# Fitting an antibody around the tail of a MIP18 family-like domain

The surface this antibody Fv covers is a short, acidic helix, the hydrophobic C-terminal tail after it, and a few neighbouring loops. They belong to a MIP18 family-like domain-containing protein from Alphaproteobacteria. Every structure and change in binding described here comes from computer prediction, not laboratory measurement.

Target: MNDPQEPMEGTPLIAPSTTDHPLYDAVTEACRGVYDPEIPVNIYDLGLIYTVDISPENEVKIVMTLTAPGCPVAGEMPGWVADAVEPLDGVKQVDVQLTWEPPWGMDMMSDEARLELGFM

Starting antibody: VH: QVQLVQSGAEVKKPGSSVKVSCKASGGTFSTSSIHWVRQAPGQGLEYLGYILTVLDAGNYNEKFKGRVTITADKSTSTAYMELSSLRSEDTAVYYCARGRVIKGKYTLGYWGQGTMVTVSS VL: DVVMTQSPLSLPVTLGQPASISCRSSQSLVDSKGNNRLYWFQQRPGQSPRRLIYKASNRDSGVPDRFSGSGSGTDFTLKISRVEAEDVGVYYCMQSLQFLYTFGQGTKLEIK

Computed backbone of the complex, before any changes:
């Protein structure tokens, strides 16, 4: 049967997040359009988006990480996320913050990412 | 065509180490996972662990932690399983198997031919 | 860890008769999409294992339609509708819900 489960895909791995905001689904779907150049899975399914907070004024704050601290795209990927979210209808501004706490691990990947990378 | 070709049989003494290779052809090695499974004579399949090549990340069955190391070399499309401090109960056929391949097949659809490792005094 | 338990461990069958192999997991194998992450493998004498069934009930390419998988959650069954001589071997279930896979003990199918 079709997968009825939204909770894992609609919720970043680390709380808090503003999941009841009208723009939440559009913002998270935009994140699914962003990829690391070498990994064939979008960064949301990889579990790189830790929180998505959206104010009542439609100001978006995203906290994210990378698979390793020495990642060659560390300086660029937050900008790629902002570029994906900023043009969304209704979004007033976007702030994307990079963090290394907690360190990313494979257990943060969605089932879709695990399948794409040869598990499950 | 997807193929996994393993290194040849080995005879080892207790306390030594063995390193089995698994050369992959066909499909994309750099984004695949390679899994290792062993089978002692007359016994069932026992999962050892994996390497996910794109992240150079792996994990091992707790039973073998401290003795097993699984690695990959992208330049030669070859995965390796090294088992140290060998004991007679490590005598087994060691298989590599491949997770995802280009055609979107599910896990462990392609297996190597097996490598017999015999540990005897 | 997910423990996989097969029964029977030995299965003598008359040619042309059905065979049924049970597999039970210590916890549900249903993933976030509702799929059962349960596999069946066949190992003929002297050969590498061969995947037969993925996601509990889907036959792999080239697997005869006399093989079928069923079940969900924690209880799974592999059936062979009419056993042929080439079906001799050991059958394993395996869970893939976790990164570290686990196999059942195996069921040896023999022609009596």
């Amino acid at each position: 049967m079709n997968d009825p489960q939204e909770p894992m895909e609609g919720t970043p791995l680390i709380a808090p997040s503003t999941t009841d905001h009208p723009l939440y689904d559009a913002v998270t779907e935009a994140c699914r359009g962003v990829y690391d150049p070498e990994i064939p899975v979008n960064i949301y399914d990889l579990g790189l988006i830790y929180t998505v907070d959206i104010s009542p004024e439609n100001e978006v704050k995203i906290v994210m990480t990378l698979t390793a601290p020495g990642c060659p795209v560390a300086g660029e990927m937050p900008g790629w996320v902002a570029d994906a979210v900023e043009p969304l209808d209704g979004v007033k501004q976007v702030d994307v913050q990079l963090t290394w706490e907690p360190p990313w691990g494979m257990d943060m990947m969605s089932d879709e990412a695990r399948l794409e990378l040869g598990f499950m | 065509q997807v193929q996994l070709v393993q290194s040849g049989a080995e005879v080892k003494k207790p306390g030594s180490s063995v390193k089995v290779s698994c050369k992959a052809s066909g499909g994309t090695f750099s984004t695949s996972s390679i899994h290792w499974v062993r089978q002692a004579p007359g016994q069932g399949l026992e999962y050892l662990g994996y390497i996910l090549t794109v992240l150079d990340a792996g994990n091992y069955n707790e039973k073998f932690k401290g003795r097993v190391t699984i690695t990959a070399d992208k330049s030669t499309s070859t995965a390796y399983m090294e088992l140290s401090s060998l004991r007679s109960e490590d005598t087994a056929v060691y298989y590599c198997a491949r997770g995802r391949v280009i055609k979107g097949k599910y896990t462990l659809g392609y297996w190597g031919q097996g490598t017999m490792v015999t540990v005897s005094s | 860890d997910v423990v996989m338990t097969q029964s029977p461990l030995s299965l003598p069958v008359t040619l042309g008769q059905p065979a049924s192999i049970s597999c039970r997991s210590s916890q549900s194998l249903v993933d976030s999409k509702g799929n059962n992450r349960l596999y069946w493998f066949q190992q003929r004498p002297g050969q590498s294992p061969r995947r037969l069934i993925y996601k509990a009930s889907n036959r792999d390419s080239g697997v005869p339609d006399r093989f079928s998988g069923s079940g969900s959650g924690t209880d799974f069954t592999l059936k062979i509708s009419r056993v042929e001589a080439e079906d001799v071997g050991v059958y394993y279930c395996m869970q893939s819900l976790q990164f570290l896979y686990t196999f059942g003990q195996g069921t040896k199918l023999e022609i009596k």

Numbering runs sequentially along each chain. Antibody residues are marked heavy or light, and all others belong to the target. Each design is built on and compared with the parent sequence, the best one so far.

## The loops flanking the target's Met106 and tail

What happens on swapping heavy threonine 53 to proline? The design outperforms the start in silico and becomes the parent sequence. Neither residue steadily touches the target, and heavy Val54 loses its packing against Ile39, so contacts do not explain the gain. Proline may stiffen CDR-H2 in a useful shape.

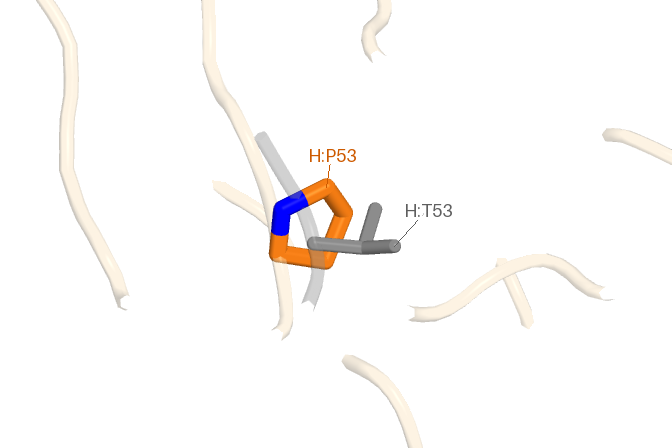
Heavy threonine 53 to proline, with the old side chain gray and the new one orange; target residues, blue in other close-ups, are too distant to draw. Throughout, dashed lines are the polar contacts of just the one model drawn; the description keeps to bonds found in a majority of the models.

How about heavy alanine 57 to phenylalanine with heavy threonine 107 to leucine? The pair underperforms by a wide margin. Heavy Phe57 lies against Trp104 and Gly105 instead of Met106. In CDR-H3, heavy Leu107 packs against Phe119 and Met120 but lacks threonine's hydrogen bond to the Gly118 backbone. Either the added bulk or the missing hydroxyl could be responsible.

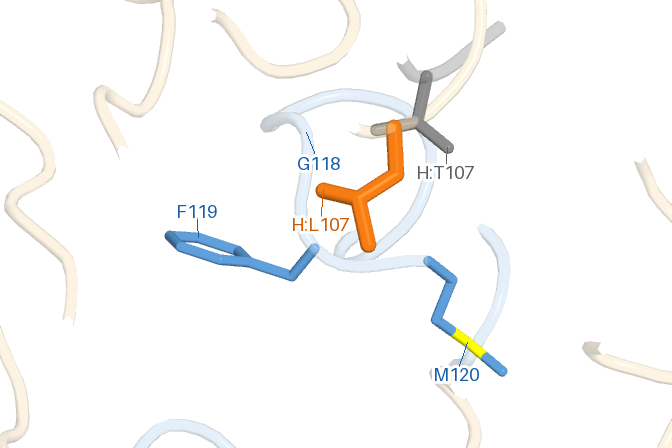
Heavy threonine 107 to leucine, beside target Gly118, Phe119 and Met120.

What comes of heavy serine 32 to lysine together with light phenylalanine 99 to leucine? This design outperforms the parent sequence, and both swaps carry forward. Where serine only grazes Leu117, heavy Lys32 forms a salt bridge with Glu116 and a hydrogen bond to its backbone, a natural match for an acidic helix. Next door, heavy Ser33 gains a backbone hydrogen bond with Leu117. Light Leu99 keeps the contacts with Met106, Arg114 and Phe119 while trading Met109 for Asp107. Neither swap is tested alone, so the credit cannot be divided.

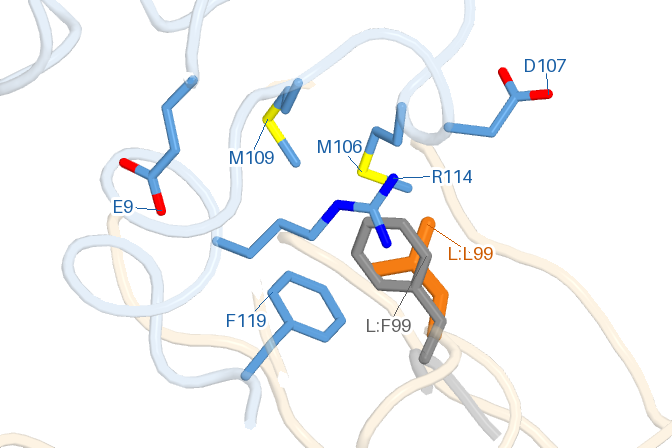
Light phenylalanine 99 to leucine, with target residues including Met106, Asp107, Met109, Arg114 and Phe119.

How does heavy leucine 52 to methionine fare alongside light tyrosine 39 to tryptophan? It underperforms badly, and the antibody cannot be placed reliably on the target. In the parent sequence, heavy Leu52 rests against Met106 and Leu117, while light Tyr39 packs against Met120 and hydrogen-bonds to its backbone. Either fit may be disturbed, but there are no trustworthy new contacts to inspect.

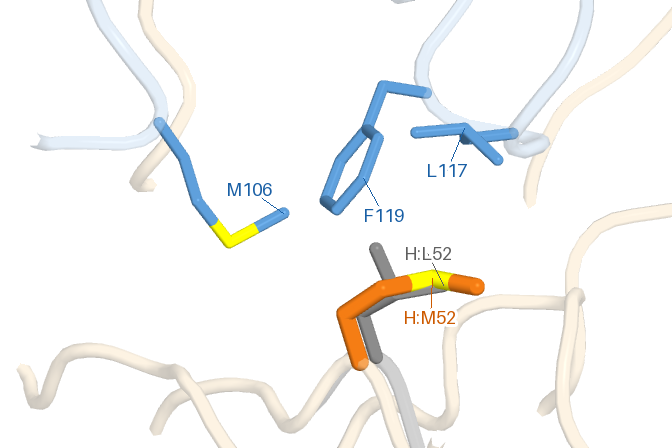
Heavy leucine 52 to methionine, near target Met106, Leu117 and Phe119.

And heavy alanine 57 to glutamate? The design underperforms in silico. Alanine only brushes Met106, and glutamate does little more, skimming Thr67 as well. Elsewhere, light Ser32 loses a hydrogen bond to Glu9. Extra negative charge may suit an acidic target poorly, though the contacts give no clear cause.

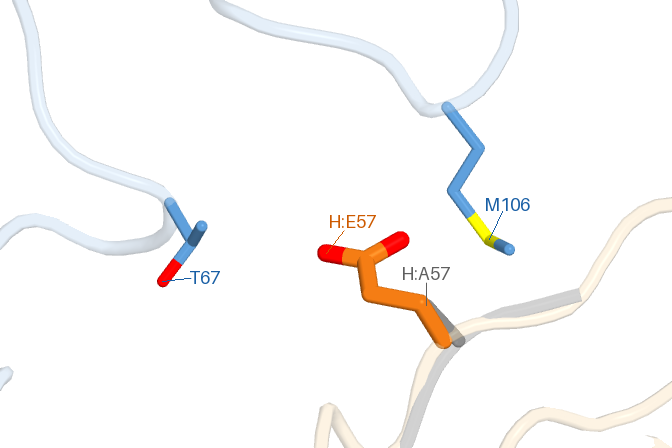
Heavy alanine 57 to glutamate, near target Thr67 and Met106.

## CDR-L1 and CDR-H3 along the acidic helix

What does swapping light aspartate 31 to asparagine do? It underperforms the parent sequence. Aspartate sits near the like-charged Asp111, and the neutral amide replaces that pairing with hydrogen bonds to Asp111 and Glu9. However, its packing against Met120 disappears, the antibody shifts, and heavy Thr107 lets go of Gly118 and Met120. Relieving a repulsion may not repay a looser hold on the tail.

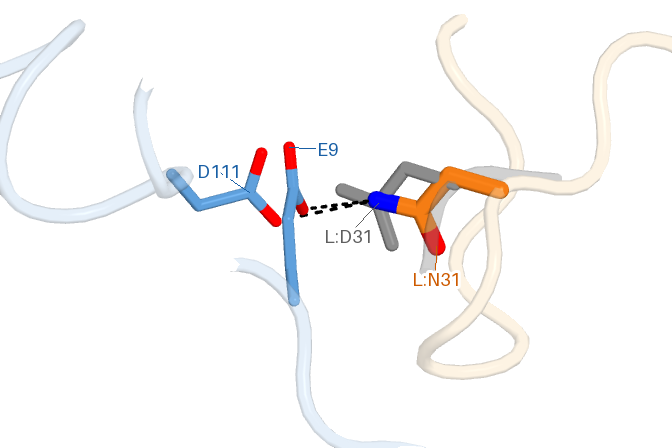
Light aspartate 31 to asparagine, near target Glu9 and Asp111, with the old binder overlaid on the new pose.

What if light aspartate 31 to asparagine comes with heavy lysine 105 to glycine? This design also underperforms. Glycine gives up lysine's salt bridge with Glu112 and its contact with Leu115. Light Asn31 hydrogen-bonds to Asp111 but again leaves Met120, a loss common to both designs that carry it.

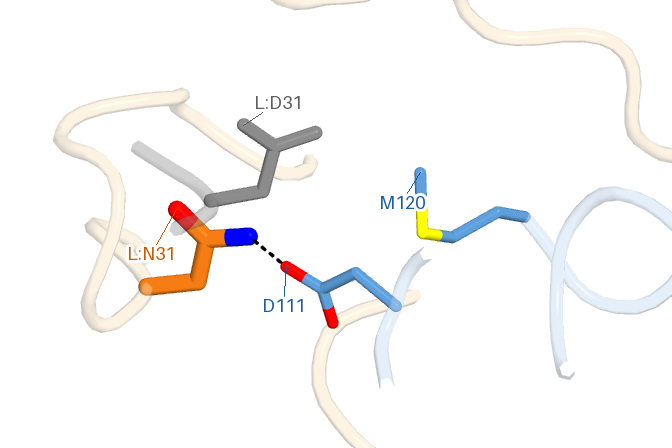
Light aspartate 31 to asparagine, with target Asp111 and Met120.

How does the interface respond to light serine 32 to methionine? The swap underperforms in silico. Serine hydrogen-bonds to Glu9 and Asp111, whereas methionine lies against Leu13. Light Asp31 and light Arg37 also stop packing against Met120. A small polar side chain seems better suited to this acidic spot than a long hydrophobic one.

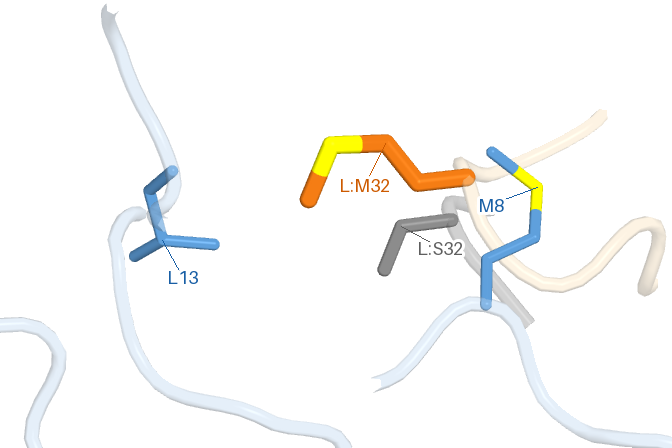
Light serine 32 to methionine, near target Met8 and Leu13, with the old binder overlaid on the new pose.

What about heavy lysine 105 to glycine by itself? It performs about level with the parent sequence, which stays in place. The Glu112 salt bridge and Leu115 contact vanish at no evident cost, perhaps because exposed charges are nearly as well satisfied by water. This points to light Asn31 as the liability in the earlier pair.

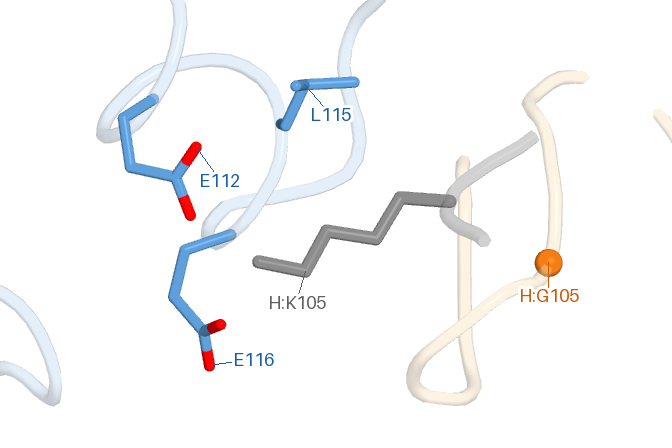
Heavy lysine 105 to glycine, beside target Glu112, Leu115 and Glu116.

## Around the target's Met120 and Leu115

Does light leucine 97 to isoleucine change anything? The result is essentially a tie, and the swap is not kept. Both isomers only skim Arg114 and Met120, so moving the side chain's branch has little to disturb.

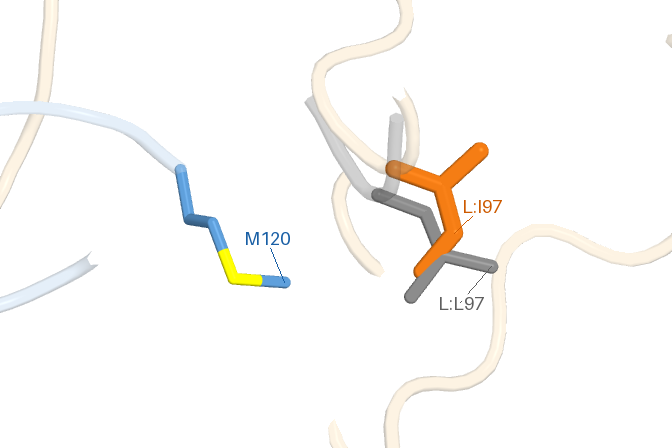
Light leucine 97 to isoleucine, near target Met120.

How does light tyrosine 39 to tryptophan do alone? It underperforms. Tryptophan still packs against Met120, but the hydrogen bond to that residue's backbone is gone, and heavy Thr107 loses both its tail contacts. Tyrosine probably offers a size and hydroxyl position that the larger ring cannot reproduce. The steeper drop when heavy Met52 is also present suggests that swap adds its own penalty.

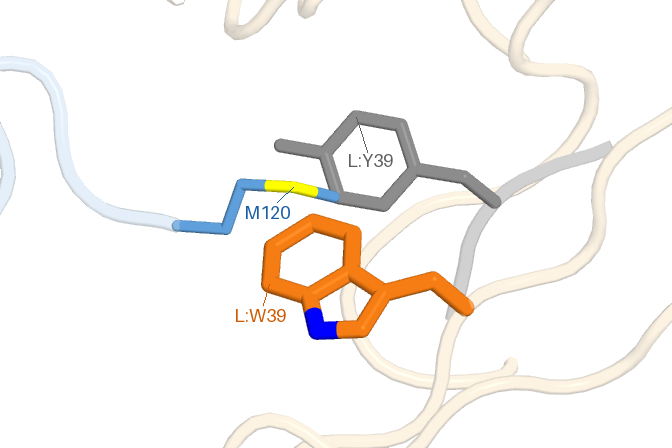
Light tyrosine 39 to tryptophan, beside target Met120.

What follows from heavy glycine 104 to lysine plus heavy lysine 105 to glycine? The design roughly matches the parent sequence without replacing it. Moved one place along, the lysine finds no steady partner, while heavy Gly105 merely brushes Leu115 and Met120. The Glu112 salt bridge again looks dispensable.

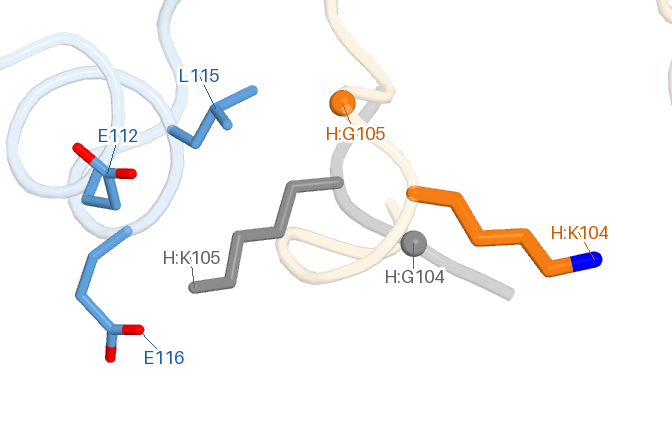
Heavy glycine 104 to lysine and heavy lysine 105 to glycine, with target Glu112, Leu115 and Glu116.

And heavy alanine 57 to glutamate combined with heavy lysine 105 to glycine? It comes out about even, and neither swap is kept. Glutamate hardly reaches Met106 and glycine has no steady contact, but heavy Arg100 gains packing against Leu115 and Gly118 and a backbone hydrogen bond with Gly118. These may offset the penalty glutamate shows alone.

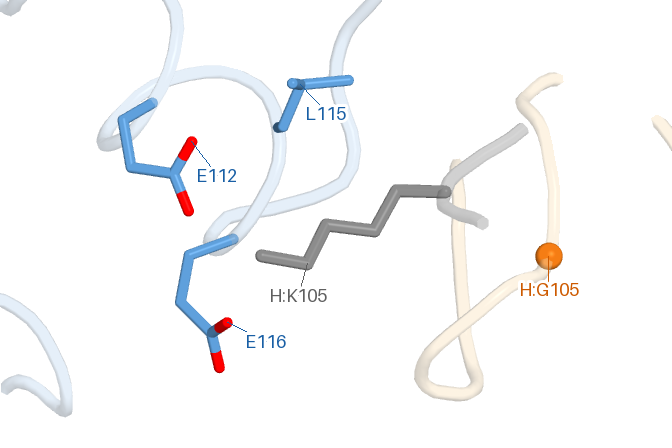
Heavy lysine 105 to glycine, near target Glu112, Leu115 and Glu116.

## The target's Trp104 patch and tail backbone

What results from heavy leucine 55 to tyrosine with heavy glycine 58 to tyrosine? The design underperforms severely. Heavy Tyr55 keeps Thr67 but exchanges Trp104 for Ile39, and heavy Tyr58 finds no steady contact where glycine grazes Met106. The antibody shifts, and heavy Thr107 loses its hold on the tail. Two added rings may be more than CDR-H2 can accommodate.

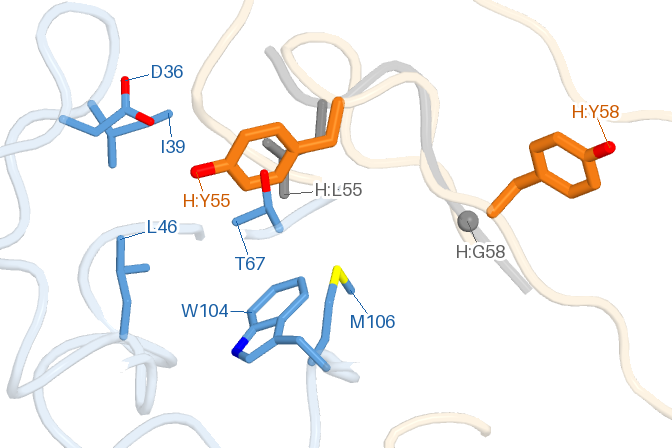
Heavy leucine 55 to tyrosine and heavy glycine 58 to tyrosine, with target residues including Ile39, Thr67, Trp104 and Met106.

Where does heavy lysine 105 to isoleucine with light tyrosine 101 to valine land? It greatly underperforms the parent sequence. Neither new residue steadily touches the target, so the Glu112 salt bridge and tyrosine's hydrogen bond to the Met120 backbone both go, and the pose moves. Since the lysine is expendable in other designs, losing tyrosine is the likelier cause, although isoleucine could itself be unwelcome.

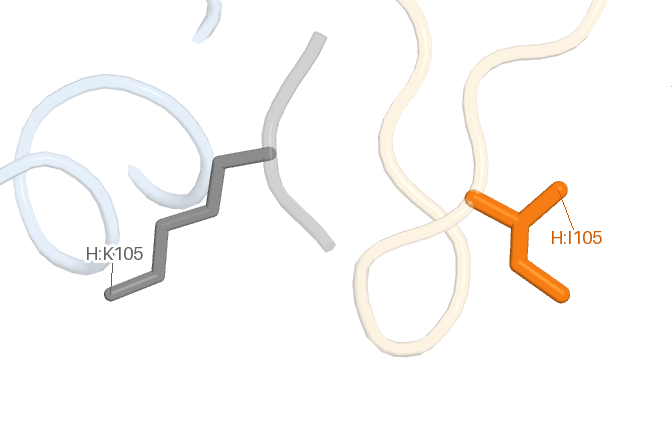
Heavy lysine 105 to isoleucine, with the old binder overlaid on the new pose and no target residue near enough to draw.

What of heavy serine 33 to tryptophan paired with light serine 32 to asparagine? The pair underperforms sharply in silico and yields no dependable binding geometry. Heavy Ser33 normally hydrogen-bonds to the Leu117 and Gly118 backbones and lies against Phe119, probably leaving little room for tryptophan. Asparagine could also upset the bonds from light Ser32 to Glu9 and Asp111.

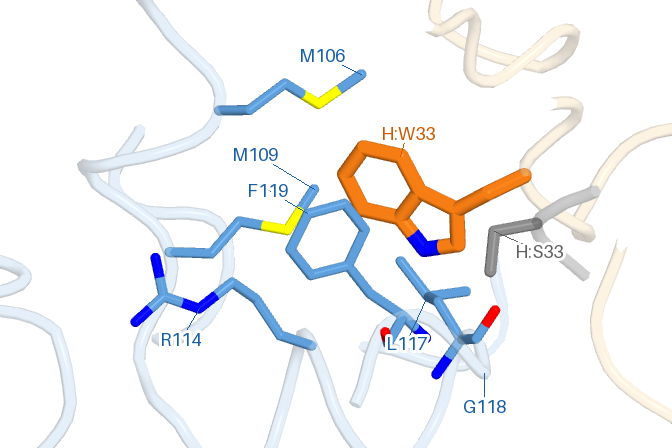
Heavy serine 33 to tryptophan, with target residues including Leu117, Gly118 and Phe119.

## The whole interface

The best design carries heavy threonine 53 to proline, heavy serine 32 to lysine and light phenylalanine 99 to leucine. It far outperforms the start in silico, and its interface is predicted with moderate confidence.

Final antibody: VH: QVQLVQSGAEVKKPGSSVKVSCKASGGTFSTKSIHWVRQAPGQGLEYLGYILPVLDAGNYNEKFKGRVTITADKSTSTAYMELSSLRSEDTAVYYCARGRVIKGKYTLGYWGQGTMVTVSS VL: DVVMTQSPLSLPVTLGQPASISCRSSQSLVDSKGNNRLYWFQQRPGQSPRRLIYKASNRDSGVPDRFSGSGSGTDFTLKISRVEAEDVGVYYCMQSLQLLYTFGQGTKLEIK

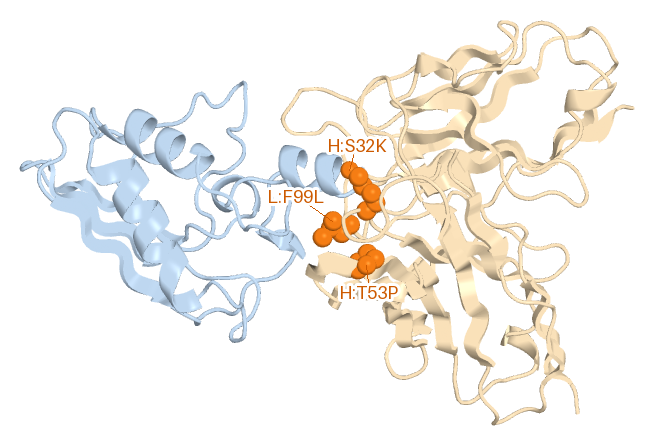
The final complex, with the target pale blue, the binder pale orange and the side chains that differ from the start as orange spheres.

The predictions favor a binder that holds the target's tail by its backbone as well as its side chains. Small hydroxyl residues, heavy Ser33 and heavy Thr107, bond to Gly118, while light Arg37, light Tyr39, light Ser96 and light Tyr101 bond to Met120. Along the acidic helix, they favor keeping light Asp31 and light Ser32, and adding heavy Lys32 opposite Glu116 in combination with light Leu99. In CDR-H2, they favor heavy Pro53, with hydrophobic heavy Tyr50, heavy Leu52 and heavy Leu55 covering the patch around Met106 and Trp104.

Glycine at heavy 105 and isoleucine at light 97 leave predicted binding about unchanged. The changes to avoid, judging partly from paired swaps, are crowding CDR-H2 or the tail with larger aromatic rings and trading away the hydroxyls that bond to the target.